Researcher: Which surface of the Micrococcales head-to-tail stopper does this nanobody cover?

The target is: MSELDDFYVHTVTVETLTGTDGYGRELFAAPVILTPPDTGVFVEQKRRMVRDANGAEVISESTVYGRPEAADLFLPGSRVTYRGATSHVLTVALNDSGDLELPDHIQVALT

The starting nanobody is: EVQLVESGGGVVQPGGSLRLSCAASGFTYNFGPMYWYRQAAGIERELIASIIGLGITDYVDSVKGRFTISRDNSENTMYLQMNSLRAEDTGLYYCARPGVRRRGRRIYLDNANLYWGQGTLVTVSS

Co-folded model of the target and the binder:
């Protein structure tokens, strides 16, 4: 259990982008609710500059911090709903500290 | 050097079953979704099954209820259990996973750039 577990007090709903159909429509998996105490996240409402998967600089309006096992839910392009507002994932990153003991987490930049 | 290797393909009668495997090696990261695609002759590859975080799976309608994707993280291997096979299921089956970009201590998922296996042939014939 990560020492960060006490910080993950927020609930989000995630609709993971799983692909595009033959008509160019984005395909989203069924919604998954991430909620305390077991699957919660922390949402930071802070504008910051991030680079997307193509290297372009874009503005992120908020950041989701969460447990590493949730990383795959937040594919770039996925929808995230927090307190009734829906945003899209710009990037998802996992901290990699090599051999160091660490509280592992993901950082998800939202539009 | 990263590699995805599919296995388990073969010839089977309609109504039969096969289990495909996708062994991943050489990857320096252990996160990101994994996918099964298939390609029938003369048709573009189609995504048929995805396995993502927290054990969430997704399927196209044509295989839903007949195919099951699973993943064994300890062996770095993904599976596709295919039941009630039909002639229309004939094709090359590929596994795929996204690459990553590394910046400092962070690993960013890059789902616009997939690694692919070489494929395993499934033939369903009476």
């Amino acid at each position: 259990m990560s020492e960060l577990d006490d910080f993950y007090v927020h609930t989000v709903t995630v609709e993971t982008l799983t692909g595009t159909d033959g008509y160019g429509r984005e395909l989203f998996a069924a919604p998954v609710i991430l909620t305390p105490p077991d699957t919660g996240v922390f949402v930071e409402q802070k504008r910051r500059m991030v680079r997307d998967a193509n290297g372009a600089e874009v503005i992120s309006e908020s950041t989701v911090y969460g447990r590493p096992e949730a990383a795959d839910l937040f594919l770039p392009g996925s929808r995230v709903t927090y307190r009734g507002a829906t945003s899209h994932v710009l990037t998802v990153a996992l901290n990699d500290s090599g051999d160091l003991e660490l509280p592992d987490h993901i950082q998800v930049a939202l539009t | 050097e990263v590699q995805l290797v599919e296995s388990g393909g073969g010839v089977v009668q309609p109504g039969g079953s096969l289990r495909l495997s996708c062994a991943a090696s050489g990857f320096t990261y252990n996160f990101g979704p994994m996918y099964w695609y298939r390609q029938a002759a003369g048709i573009e590859r189609e995504l048929i099954a995805s396995i993502i975080g927290l054990g969430i799976t997704d399927y196209v309608d044509s295989v839903k209820g007949r195919f099951t994707i699973s993943r064994d993280n300890s062996e770095n291997t993904m599976y596709l259990q295919m039941n009630s096979l039909r002639a229309e299921d004939t094709g090359l089956y590929y596994c795929a996973r996204p690459g990553v970009r590394r910046r400092g201590r962070r690993i960013y998922l890059d789902n616009a750039n997939l690694y692919w296996g070489q494929g395993t042939l499934v033939t369903v014939s009476s």

Modeller: It covers a strand and a neighbouring helix. Numbering sequentially along each chain, with no antibody scheme, CDR3 pairs with the target's backbone at Val92, Leu94 and Asp96, while CDR1 and CDR2 meet the helix around target Asp72. All structures and outcomes here are computed predictions, not laboratory measurements.

Researcher: What does R106N do in CDR3?

Modeller: The predicted effect is negative. Binder Arg106 rests on target Ala93 and hydrogen-bonds to target Gln107. With asparagine, the nanobody cannot be placed reliably, so its new contacts are unknown.

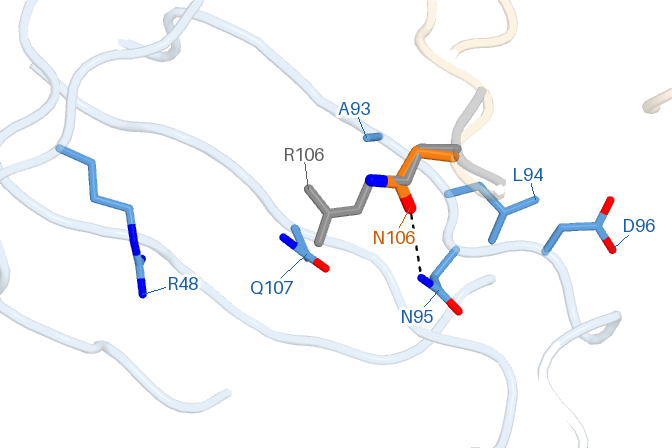
R106N near target Ala93 and Gln107, with the old side chain gray, the new one orange and target residues blue. Each close-up shows one of several predicted models, with close polar atoms joined by dashes; a bond that most other predictions lack is treated as absent in the text.

Researcher: And R105G, next door?

Modeller: It scores above the start and becomes the incumbent, the design that further mutations build on. Both residues make a backbone hydrogen bond with target Asp96. Since that contact is unchanged, glycine may help by letting the loop bend more easily.

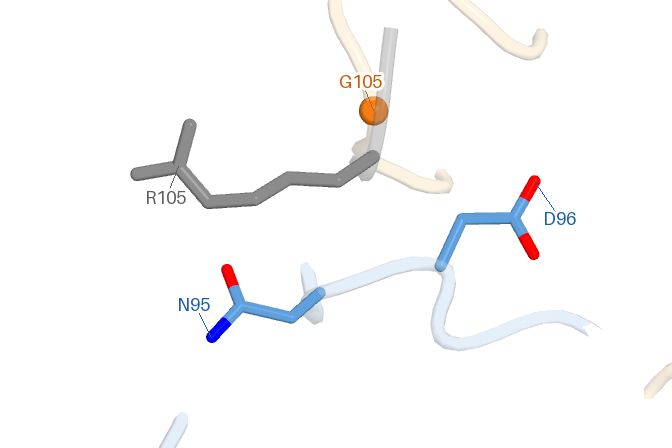
R105G beside target Asn95 and Asp96.

Researcher: With Gly105 in place, how does R106N fare?

Modeller: It scores below the incumbent. Asparagine keeps the packing against target Ala93 and Leu94 but loses the hydrogen bond to target Gln107, probably because it lacks arginine's reach.

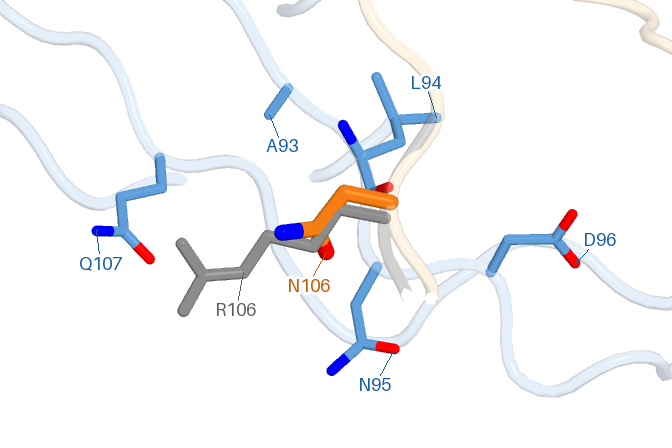
R106N with target Ala93, Leu94 and Gln107.

Researcher: What about I107L?

Modeller: Its predicted effect is negative. Like isoleucine, leucine pairs with the backbone of target Leu94 and touches target Asp96, so the contacts don't explain the drop. Isoleucine's branching near the backbone may better suit an extended strand.

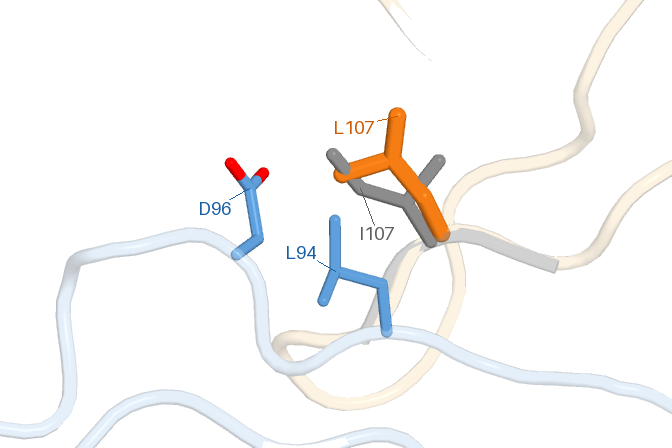
I107L beside target Leu94 and Asp96.

Researcher: Further along CDR3, what comes of N111P?

Modeller: That step scores far below the incumbent. Binder Asn111 lies against target Pro76 and hydrogen-bonds to its backbone. Proline keeps the packing but cannot donate a hydrogen bond, a plausible cost. The salt bridge from binder Arg102 to target Asp96 also disappears.

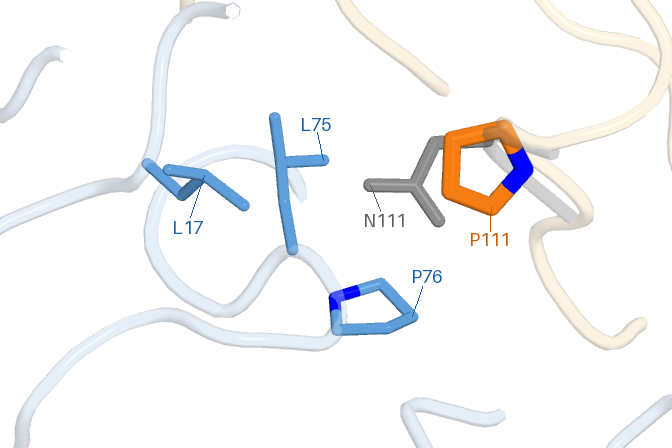
N111P near target Leu75 and Pro76.

Researcher: How does G105K compare?

Modeller: It scores below the glycine design. The backbone bond with target Asp96 persists, and binder Arg106 even gains a hydrogen bond to target Asn95. The cost may lie in the loop's shape, as the contacts reveal none.

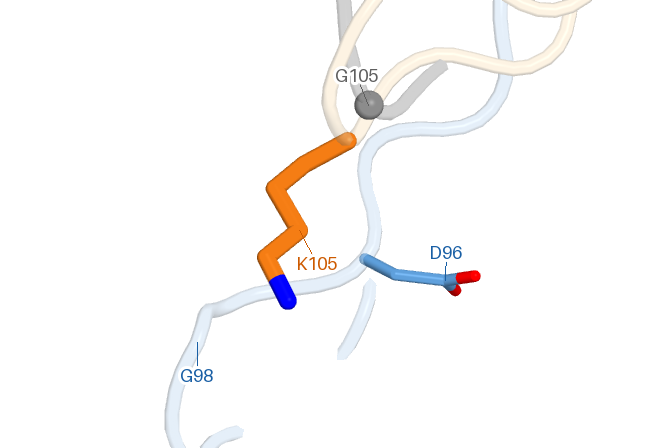
G105K near target Asp96 and Gly98.

Researcher: What happens with R106G?

Modeller: The predicted effect is strongly negative, and no dependable arrangement of the complex emerges. Glycine removes the side chain that lies along target Ala93 and Leu94 and reaches target Gln107, suggesting that this arginine helps anchor the loop.

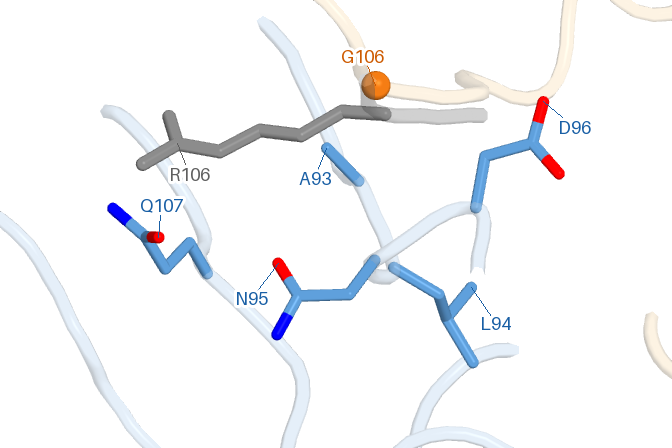
R106G laid onto the earlier design's pose, with target Ala93, Leu94 and Gln107.

Researcher: And I107N?

Modeller: It scores far below the incumbent. Binder Ile107 pairs with target Leu94 and leans on target Asp96, whereas the variant's position is too uncertain to read. Asparagine is polar and less inclined to form strands, which may undermine the pairing.

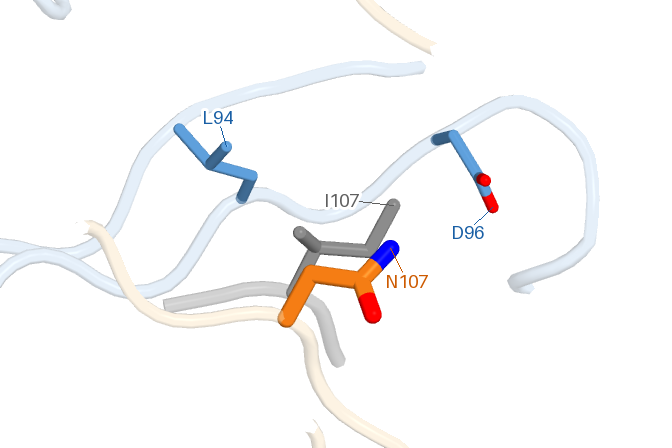
I107N with target Leu94 and Asp96.

Researcher: Over in CDR1, what does P33S do?

Modeller: The predicted effect is about neutral, so the incumbent stays. Proline touches target Asp72 and Leu75; serine leaves Leu75 and hydrogen-bonds to Asp72 through both backbone and side chain. Binder Gly53 also bonds to Asp72, and binder Pro98 meets Leu75. However, Asp72 loses its salt bridge with binder Arg71 and its contact with binder Ile52, so gains and losses may cancel.

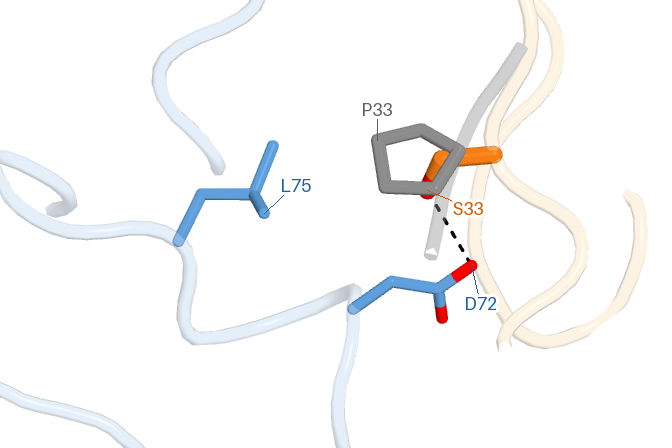
P33S beside target Asp72 and Leu75.

Researcher: Where does G105N land?

Modeller: Below the incumbent. The backbone bond with target Asp96 survives, but binder Arg102 loses its salt bridge to that residue. New hydrogen bonds elsewhere, including binder Asp58 to target Thr18, apparently do not compensate for replacing glycine.

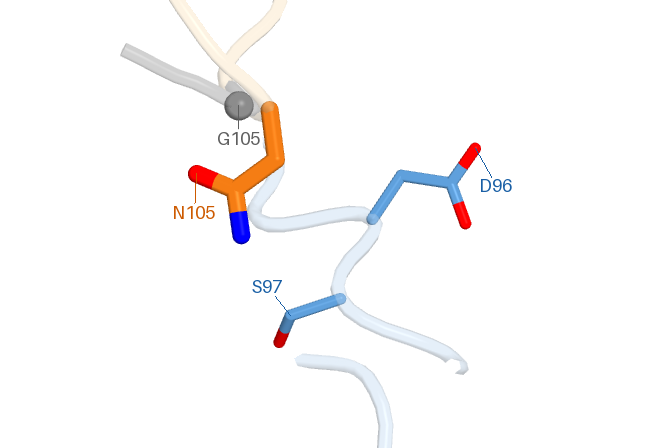
G105N near target Asp96 and Ser97.

Researcher: What about N30W in CDR1?

Modeller: The predicted effect is negative. Neither residue holds a consistent contact with the target, so the cause may be indirect. Among other shifts, binder Phe31 gains packing against target Val92 and Ala93, while binder Arg101 loses its hydrogen bond to target Ala53.

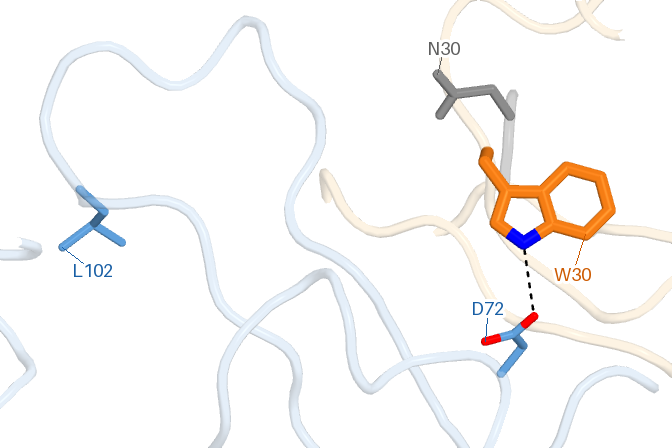
N30W with target Asp72 and Leu102.

Researcher: And G32L?

Modeller: This mutation scores below the incumbent. The backbone of binder Gly32 hydrogen-bonds to target Asp72, whereas leucine only grazes that residue. Its bulk probably keeps this stretch of backbone from approaching the carboxylate.

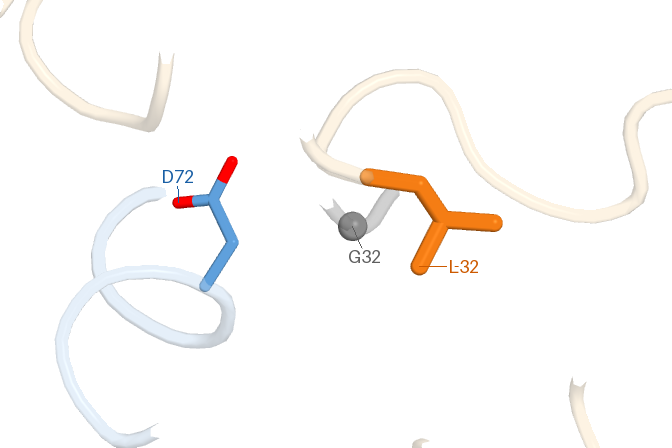
G32L beside target Asp72.

Researcher: How does G105Q fare?

Modeller: Its predicted effect is strongly negative. Glutamine retains the backbone bond with target Asp96. Binder Arg106 gains a bond to target Asn95, and binder Ile52 loses touch with target Asp72. These modest changes don't account for so large a drop.

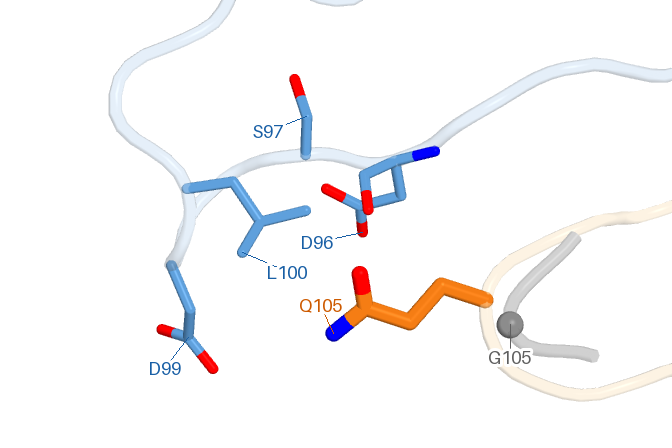
G105Q near target Asp96, Ser97, Asp99 and Leu100.

Researcher: What does P33A give?

Modeller: A positive predicted effect, so it joins R105G in the incumbent. Alanine still touches target Asp72 and, unlike proline, has a backbone NH to donate to it. As with serine, binder Gly53 bonds to Asp72, binder Pro98 takes over target Leu75, and the binder's Arg71 salt bridge goes. Because serine shares these changes without a gain, the freed backbone cannot be the whole explanation; a methyl group may fit here better than a hydroxyl that must shed water.

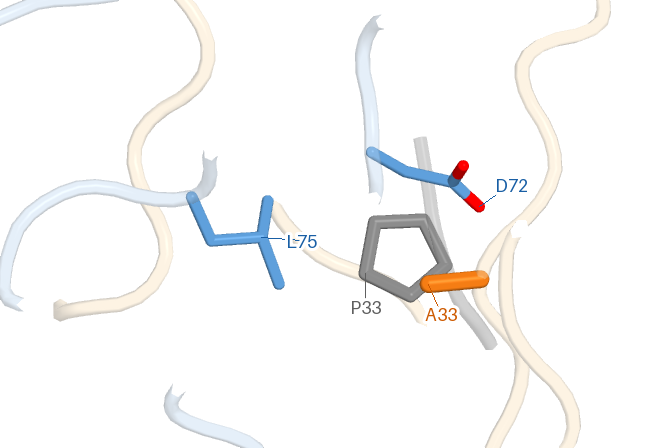
P33A beside target Asp72 and Leu75.

Researcher: On that background, what does N111P do?

Modeller: It scores far below the new incumbent. Proline still touches target Pro76 but gives up asparagine's hydrogen bond to that backbone and its packing against target Leu75. The bond is lost on both backgrounds, which suggests it matters, though proline's rigidity could also contribute.

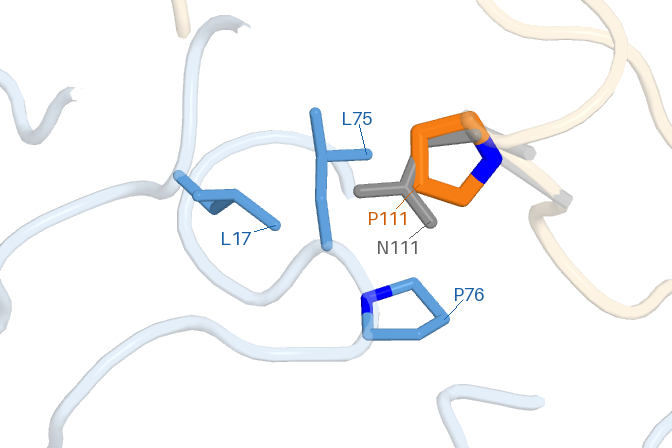
N111P with target Leu17, Leu75 and Pro76.

Researcher: And L54Q in CDR2?

Modeller: This step scores above the incumbent and is carried forward. Leucine sits against target Leu73, while glutamine only brushes target Glu69, and binder Phe31 loses contact with target Pro68. The contacts don't explain the gain, although a polar side chain may be more comfortable beside the acidic Glu69.

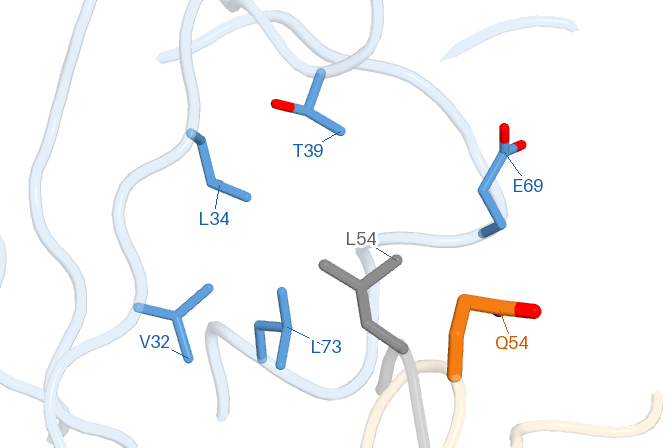
L54Q near target Glu69 and Leu73.

Researcher: Which design comes out best overall?

Modeller: R105G/P33A/L54Q, which scores far above the start and has a confidently predicted interface.

Its sequence is: EVQLVESGGGVVQPGGSLRLSCAASGFTYNFGAMYWYRQAAGIERELIASIIGQGITDYVDSVKGRFTISRDNSENTMYLQMNSLRAEDTGLYYCARPGVRRRGGRIYLDNANLYWGQGTLVTVSS

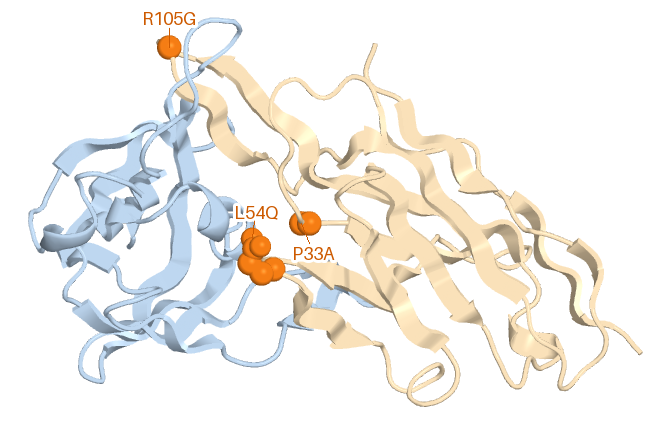
The whole final complex, with the target pale blue, the binder pale orange and the side chains that differ from the start as orange spheres.

Researcher: So what does this target want from a binder?

Modeller: The predictions favor a CDR3 whose Gly105, Ile107 and Leu109 pair with the backbone of target Asp96, Leu94 and Val92. They prefer glycine at binder position 105 over arginine, lysine, asparagine or glutamine, and isoleucine at 107 over leucine or asparagine. They also favor the long binder Arg106 reaching target Gln107, and binder Asn111 donating a hydrogen bond to target Pro76.

At the helix, they favor small binder residues, Gly32, Ala33 and Gly53, presenting their backbones to target Asp72, with polar glutamine over leucine at binder position 54. They argue against shortening the binder's Arg106, placing proline at 111, or adding bulk at 30 or 32. Extra contacts alone are no guarantee of a better predicted interface.